The target is a T5orf172 domain-containing protein from Rhizobium, possibly a single domain of it.

Target sequence: MPTVKDDYLYVLTHPLYPNLCKIGKTFRPKERLSTYNTSDPYRRFTFAHVEPVFDKNLGEKVVHGLLASFRIGRTEWFRCHPDDAVRTLRSIHASTFVTE

Starting antibody Fv, numbered sequentially along each chain: VH: EVQLQESGPSLVKPSQTLSLTCSVTGDSVKDGIWSWIRKFPGNKLEYMGYIMFDDHTNYHPSLKSRISITRDTSKNQYYLQLNSVTTEDTATYYCARYLLEYWGQGTSVTVSS VL: DIVLTQSPATLSVTPGDSVSLSCRASQSVDVFLHWYQQKSHESPRLLIKYAKYRVSGIPSRFSGSGSGTDFTLSINSVETEDFGMYFCQQSRSFPYTFGGGTKLEIK

Predicted structure:
């Protein structure tokens, strides 16, 4: 049966930081992106990827843990290219979030 | 379907370098996290390390001075090199994809003179 | 390193029995605890990931529970193909570590 997808992980990007990304979670990707863009006068935040997941809290912990070496300080931003983060997230998703 | 297959020598002399290859089909080595695990006589498992994008590696601290994990994305292979082996390195060596849901068949390596 | 202690070392049971295998961590691993089965001359097989999530294709008689330091793998109505070794493994903190295993054997 297809699952109802209310949980998401995302890879956030900004053109001023082409080799950085932020990895986060949300119930509502459109609203989350809109909120990010209230802080940018040119509204240039975008999601490089949005991944439906069964458990966004677990998914975020897994990805943040695996990318810990790339983390910038105590933020949720990472020194990795968004494409590498997306490929990592897709690879982990296939193996990590099978329903019970 | 993802498949992994280990290859390399079954016998290595003490003080030599153990070199193993993992050949991967059904997935690209450039994407994901690729591990080496070994099982000692007596059923003890040890997670040796992994490689991921940008050739970022993480190694078990006890092996860090003698281990190297590398990959060749054009051949879709990744490799284990373990220098200065002793009889205590006798084990079955496995390659596996994180979260260890895909394993190779394992290759038995004996370190003996 | 986080030490995982599995108990009992050996469980001798008759097919049809229900059993519980214990894994205890020396410090919290949150939910980053996984269970494997390994039969003689085979590679390990992932059964349960992140404490409670059964991998696709694993029979429903297998279930996992726990968080933090105490974890349990339960097998409801053991079948003859279930005999073998069971290992827990943590991925909370590198180096990732395995427990010493529980041997499930026929009585």
């Amino acid at each position: 049966m297809p699952t109802v997808k209310d949980d998401y992980l995302y890879v956030l990007t900004h053109p001023l930081y082409p080799n950085l990304c932020k990895i986060g979670k949300t119930f509502r990707p459109k609203e989350r992106l809109s909120t990010y863009n209230t802080s940018d006068p040119y509204r240039r935040f975008t999601f490089a990827h949005v991944e439906p997941v069964f458990d966004k809290n677990l998914g975020e912990k897994v990805v943040h843990g695996l990318l810990a070496s790339f983390r910038i300080g105590r933020t949720e931003w990472f020194r990795c290219h968004p494409d590498d983060a997306v490929r990592t997230l897709r690879s982990i998703h296939a193996s990590t979030f099978v329903t019970e | 379907e993802v498949q992994l297959q280990e290859s390399g020598p079954s016998l290595v002399k003490p003080s030599q370098t153990l070199s193993l290859t993992c050949s991967v089909t059904g997935d690209s080595v450039k994407d994901g996290i690729w591990s080496w695990i070994r099982k000692f006589p007596g059923n003890k498992l040890e997670y040796m390390g992994y490689i991921m994008f940008d050739d970022h590696t993480n190694y078990h601290p006890s092996l860090k001075s003698r281990i190297s994990i590398t990959r060749d994305t054009s051949k879709n292979q990744y490799y284990l090199q373990l220098n200065s082996v002793t009889t205590e390195d006798t084990a079955t060596y496995y390659c596996a994809r994180y979260l260890l849901e895909y394993w190779g068949q394992g290759t038995s390596v004996t370190v003996s003179s | 390193d986080i030490v995982l202690t599995q108990s009992p070392a050996t469980l001798s049971v008759t097919p049809g029995d229900s059993v519980s295998l214990s894994c205890r961590a020396s410090q919290s691993v949150d939910v980053f605890l996984h269970w494997y089965q390994q039969k003689s001359h085979e590679s390990p097989r992932l059964l349960i990931k992140y404490a409670k999530y059964r991998v696709s294709g694993i029979p429903s008689r297998f279930s996992g529970s726990g968080s933090g330091t105490d974890f349990t793998l339960s097998i409801n109505s053991v079948e003859t193909e279930d005999f073998g070794m069971y290992f827990c493994q943590q991925s909370r903190s590198f180096p990732y570590t395995f427990g010493g295993g529980t041997k499930l054997e026929i009585k």

All structures and binding outcomes here were computed rather than measured.

## Variant 1

VH L99Y + VL S56M was predicted to impair binding. VH L99 had only grazed target S95, whereas the tyrosine lay against target V62, I92 and F97. The methionine also made fuller contact with target V98 than the serine had. These added contacts did not explain the loss, and the starting design remained the template.

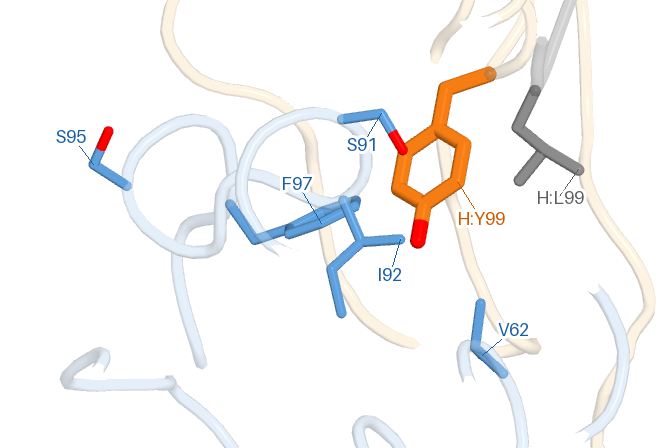
VH L99Y near target V62, I92 and F97, with the old side chain gray, the new one orange and target residues blue. The close-ups each come from a single predicted structure, whose polar contacts are dashed; the text goes by what most predictions agree on, which may be fewer bonds.

## Variant 2

With VH D31Y + VH F53W + VL Y50W + VL Y53V, predicted binding was far weaker. In the template, VH D31 formed a salt bridge with target R87, and VH F53 nestled among target L67, F70, C80 and D84. Both VL tyrosines touched target L58. The variant could not be placed reliably on the target, and no single mutation could be blamed.

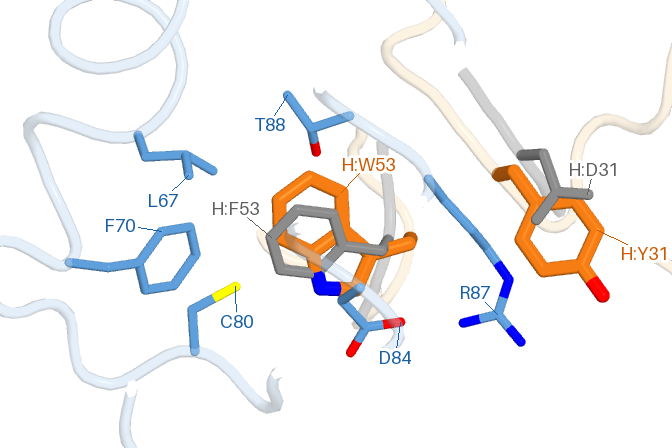
VH F53W + VH D31Y beside target L67, F70, D84 and R87.

## Variant 3

VH F53W + VL F32D was predicted to impair binding severely. The pair enlarged the VH ring and put a charge where VL F32 had covered target K61 and V62. Either change might have disturbed packing, but the modelled complex was too uncertain to tell.

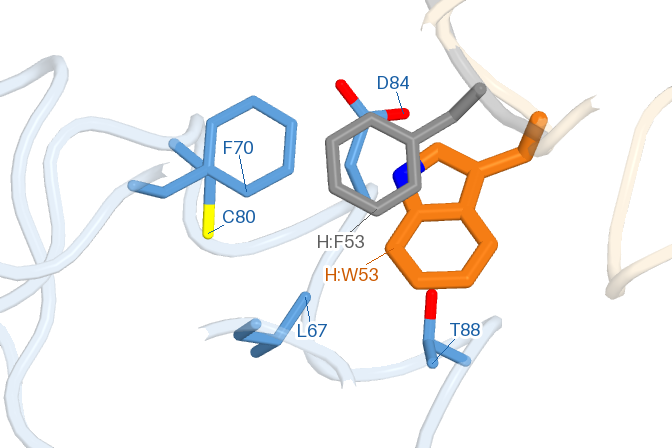
VH F53W, overlaid on the template's pose, with target L67, F70, C80 and D84.

## Variant 4

VH F53Y alone made predicted binding much weaker. No dependable binding arrangement emerged, although tyrosine adds only a hydroxyl. The largely nonpolar site around target L67, F70 and C80 probably had little room for that group, or could not repay the cost of stripping away its water.

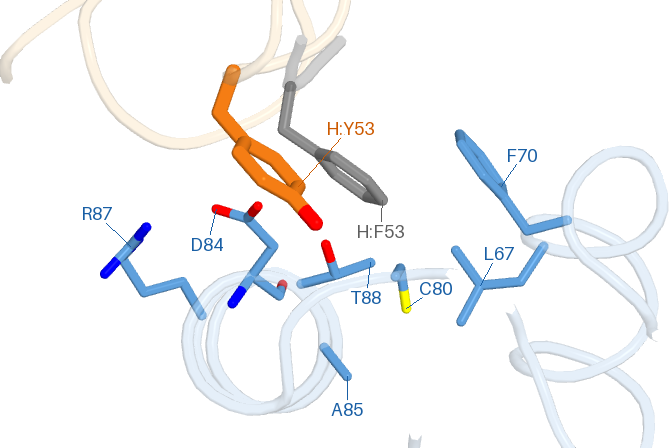
VH F53Y, superimposed on the template's pose, among target L67, F70, C80 and D84.

## Variant 5

Predicted binding fell sharply with VL D30L. The aspartate had formed a salt bridge with target K61, which leucine cannot do, and the variant's position on the target was uncertain. That charge pair probably helped anchor VL.

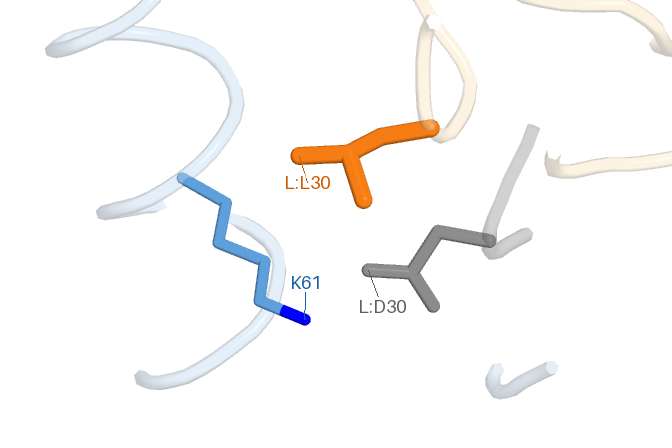
VL D30L next to target K61.

## Variant 6

VL F94R was predicted to improve binding. The phenylalanine had made no lasting contact, while the arginine hydrogen-bonded to the backbone of target G65. A long hydrogen-bond donor apparently suited this spot, reaching a carbonyl that a nonpolar ring could not use. This variant became the template.

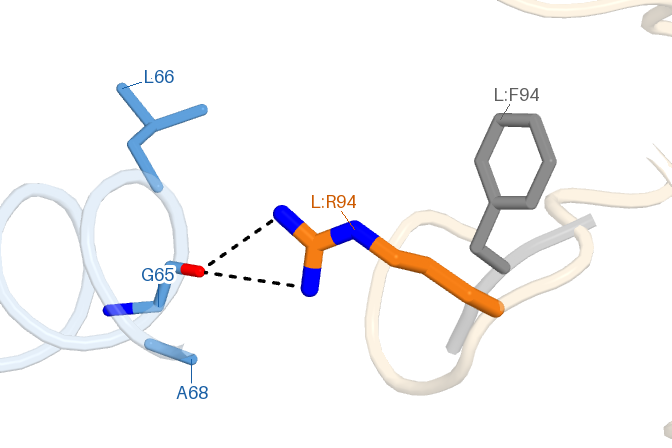
VL F94R near target G65, L66 and A68.

## Variant 7

VL F32L left predicted binding essentially unchanged. The ring had rested on target K61 and V62, whereas leucine only brushed target L58 and V62. VL D30 gained contact with target K61, perhaps compensating. The template was kept.

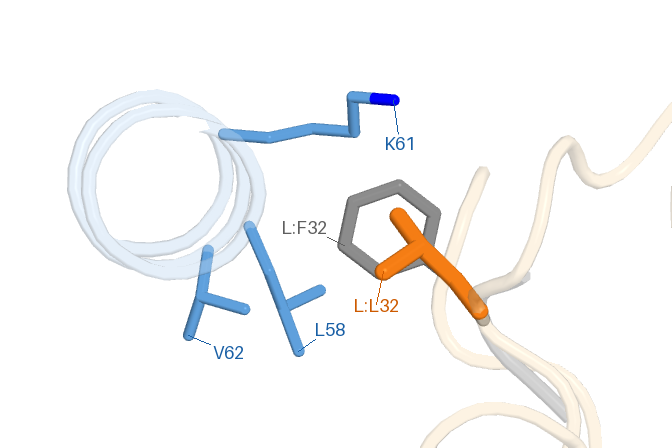
VL F32L with target L58, K61 and V62.

## Variant 8

VH D31G made little difference to predicted binding and was not adopted. Glycine gave up the salt bridge to target R87 and retained only a glancing contact. This charge pair therefore seemed dispensable, unlike the one made by VL D30.

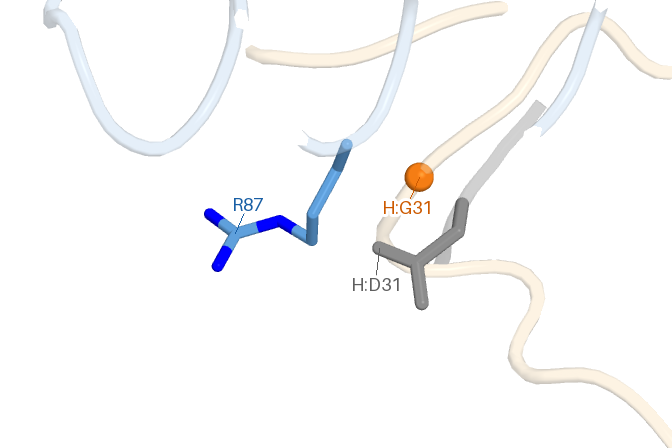
VH D31G beside target R87.

## Variant 9

Predicted binding was stronger with VH D54R + VL V55M. VH D54 had no steady partner in the template, and in the starting design it had sat near the like-charged target D84. Arginine lay against that aspartate and formed a salt bridge, while VL M55 just reached target E100. The charge reversal was the likelier cause, though it was not tested alone. Both mutations entered the template.

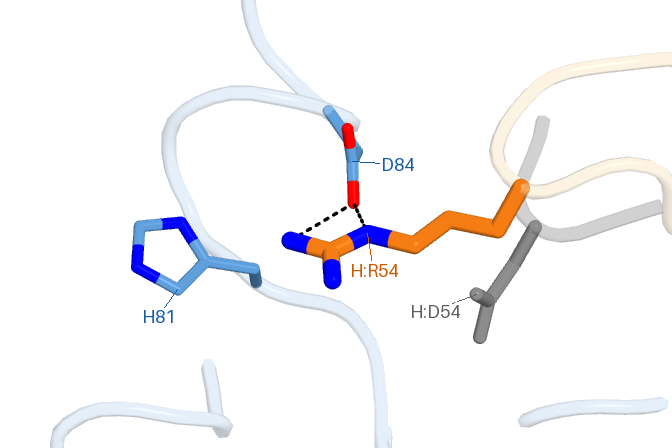
VH D54R near target H81 and D84.

## Variant 10

VH K30A + VH E101D + VL F32L + VL R92Q was predicted to improve binding. VL Q92 hydrogen-bonded to target K61, which the arginine had not engaged and might have repelled. VL L32 still touched that lysine but no longer target V62. VH A30 skimmed target R87, and shortening VH E101 removed its contact with target S95.

The binder also shifted. VH I33, Y50 and L99 gained contacts with target S91, L66 and I92, respectively, while VL K49 lost hydrogen bonds to the target backbone at S95 and V98. The gain could not be assigned to one mutation, and all four were carried into the template.

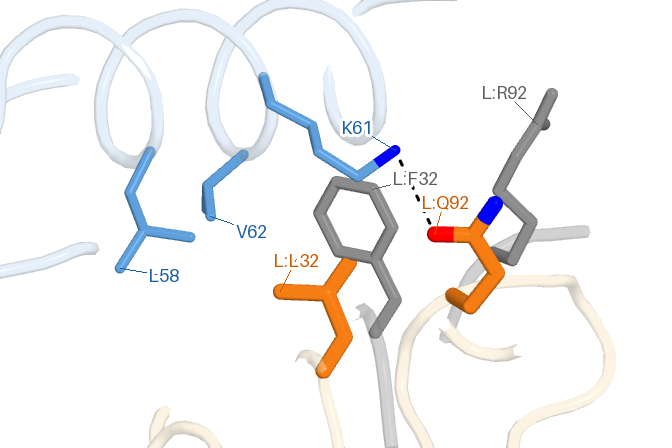
VL F32L + VL R92Q with target L58, K61 and V62.

## Variant 11

With VL L32E, predicted binding stayed about the same. Glutamate replaced the leucine's contact with target K61 by a salt bridge and also touched target L58. However, VL D30 lost its packing against the lysine, so the two acids may have competed for one partner. The template kept leucine.

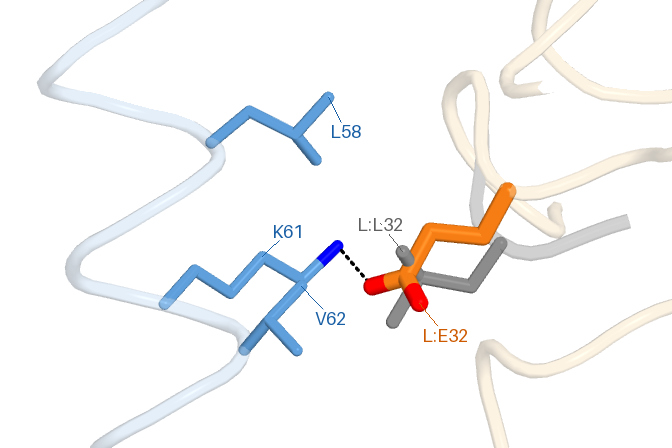
VL L32E beside target L58 and K61.

## Variant 12

VH F53I + VH R54G + VH H56Y + VL R94F greatly weakened predicted binding. Isoleucine still met target F70 and D84 but no longer L67 or C80. VH G54 could not bridge to target D84, and VL F94 lacked the arginine's backbone hydrogen bond, which in this template went to target L66. A new hydrogen bond from VH Y56 to target S69 apparently could not offset these losses.

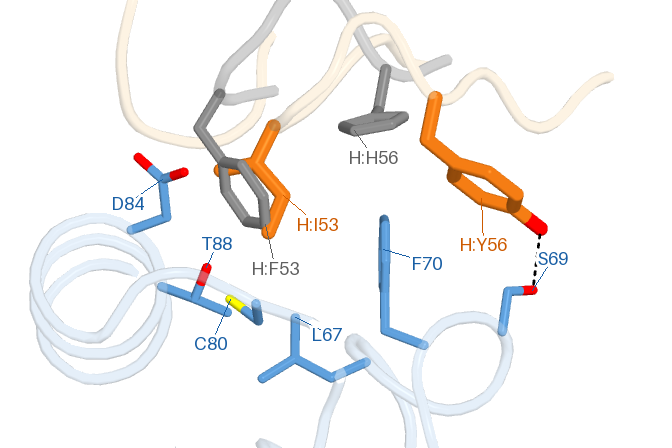
VH F53I + VH H56Y among target L67, S69, F70, C80 and D84.

## Variant 13

Predicted binding was also far weaker with VH A30K + VH R54D + VH D55G + VL R94F. VH positions 30 and 55 made little or no contact before or after, but both arginine interactions disappeared. VH F53, though unchanged, left target L67, F70 and C80 for R87 and T88. This suggested that the ring's seating depended on other binder residues.

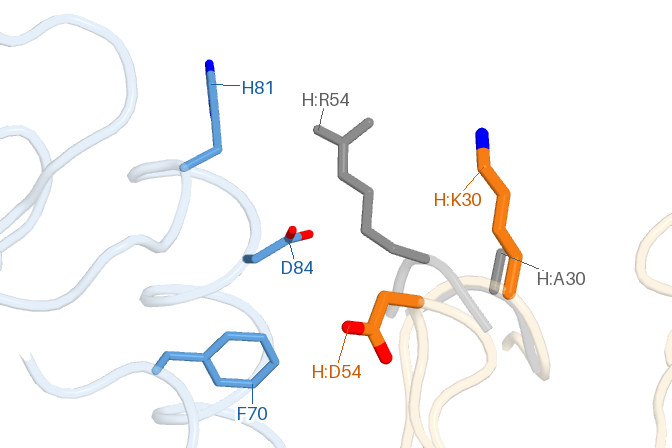
VH R54D + VH A30K, shown with target F70, H81 and D84.

## Variant 14

VH I33Q + VH Y98F + VH L99V + VL Y50M was predicted to impair binding heavily. VH Q33 lost most of the isoleucine's contact with target L66 and S91, although VH F98 still met L66. VH V99 no longer reached target I92, and VL M50 kept target L58 and V62 but lost F97. The binder moved, separating VL L32 and Q92 from target K61. Thinner hydrophobic packing at several sites was a plausible cause.

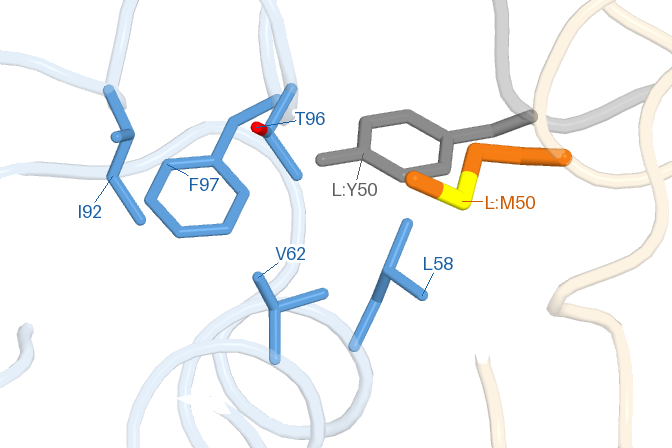
VL Y50M with target L58, V62 and F97.

## Variant 15

VH F53H + VH D101R produced much weaker predicted binding. Histidine hydrogen-bonded to target T88 but let go of target L67 and C80, and the contacts that VH I33, Y50 and L99 had gained in variant 10 vanished. Neither residue at VH 101 held a steady contact. The polar ring was thus the more obvious suspect, though it was not isolated.

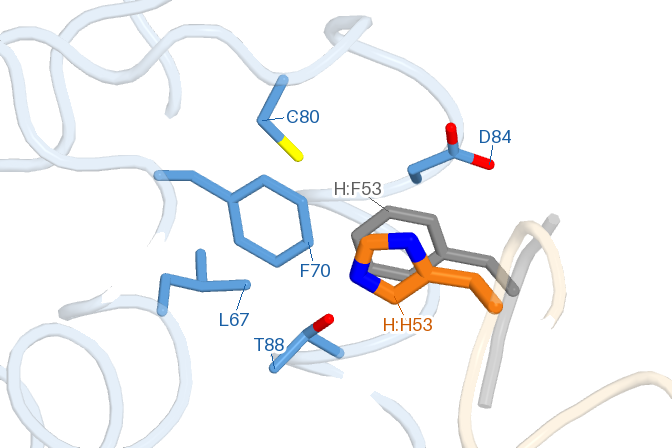
VH F53H among target L67, F70, C80, D84 and T88.

## Variant 16

VH Y98S + VH L99T had no clear effect on predicted binding, and the template stood. Threonine preserved the leucine's contact with target I92, while both VH 98 and VH Y50 lost touch with target L66. Those aromatic contacts appeared to contribute little.

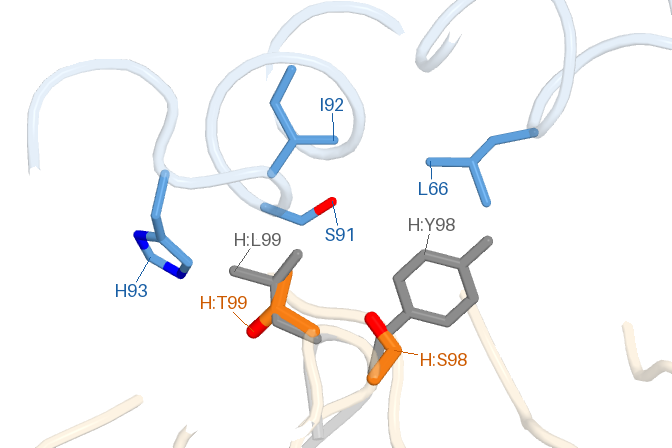
VH L99T + VH Y98S near target L66, S91 and I92.

## Variant 17

VH F53Y, now in the current template, was predicted to impair binding. The loss was smaller than in variant 4, and this time the contacts could be read: tyrosine retained target L67 and D84 but lost F70 and C80. The hydroxyl probably kept the ring from seating fully.

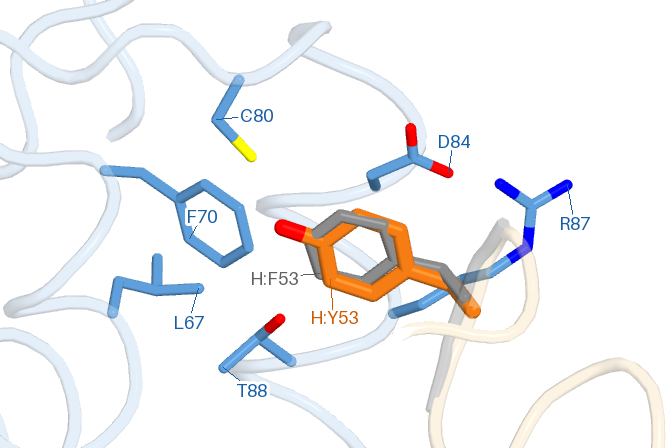
VH F53Y with target L67, F70, C80 and D84.

## Variant 18

VH M52H weakened predicted binding markedly. Methionine had lightly touched target L67 and T88, and histidine instead hydrogen-bonded to T88. VH D101 gained a hydrogen bond to target S95, while VH Y50 lost target L66, a loss tolerated in variant 16. The contacts left the drop unexplained, though a rigid, polar ring may have fitted poorly next to VH F53.

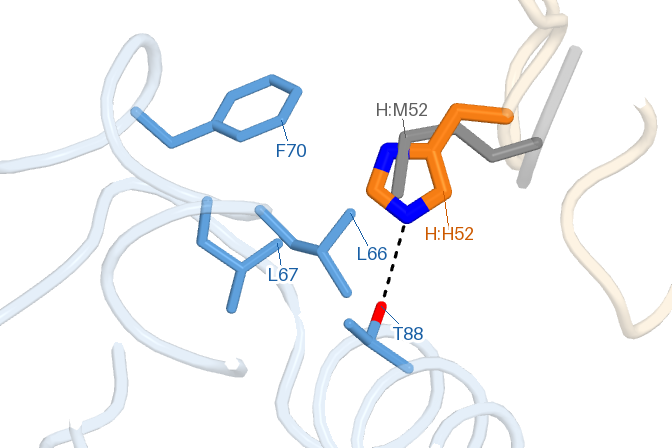
VH M52H near target L66, L67 and T88.

## What the predictions favor

Variant 10 was the best design overall, with far stronger predicted binding than the start and a confidently modelled interface. It carried VH K30A + D54R + E101D and VL F32L + V55M + R92Q + F94R.

Final sequence: VH: EVQLQESGPSLVKPSQTLSLTCSVTGDSVADGIWSWIRKFPGNKLEYMGYIMFRDHTNYHPSLKSRISITRDTSKNQYYLQLNSVTTEDTATYYCARYLLDYWGQGTSVTVSS VL: DIVLTQSPATLSVTPGDSVSLSCRASQSVDVLLHWYQQKSHESPRLLIKYAKYRMSGIPSRFSGSGSGTDFTLSINSVETEDFGMYFCQQSQSRPYTFGGGTKLEIK

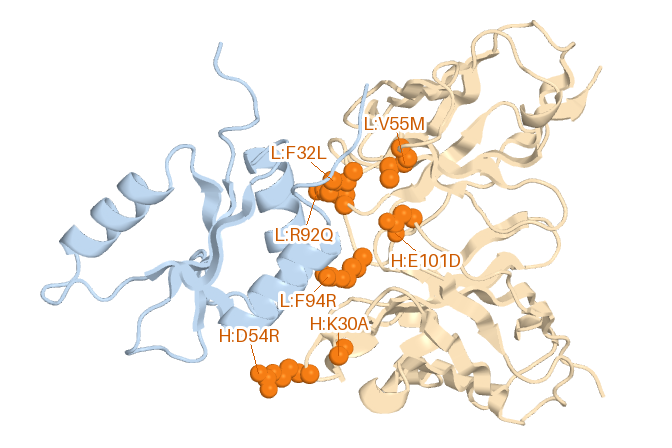
The final complex, with the target pale blue, the binder pale orange and side chains that differ from the start as orange spheres.

The predictions favored phenylalanine at VH 53, seated among target L67, F70, C80 and D84, with methionine beside it at VH 52. They also favored an acid at VL 30 for target K61 and arginine at VL 94 for the target backbone at G65 and L66. With less certainty, because these were only changed in combination, they supported arginine at VH 54 for target D84, glutamine at VL 92 for target K61, isoleucine at VH 33 for target L66, and tyrosine at VL 50 for target L58, V62 and F97.

VH 31, VH 98 and VL 32 tolerated some quite different side chains, and VH 99 accepted threonine. The changes to avoid were larger or more polar rings at VH 53, histidine at VH 52, loss of the VL 30 acid, and removal of the arginines at VH 54 and VL 94. Extra hydrogen bonds did not rescue predicted binding when the packing around VH 53 was lost.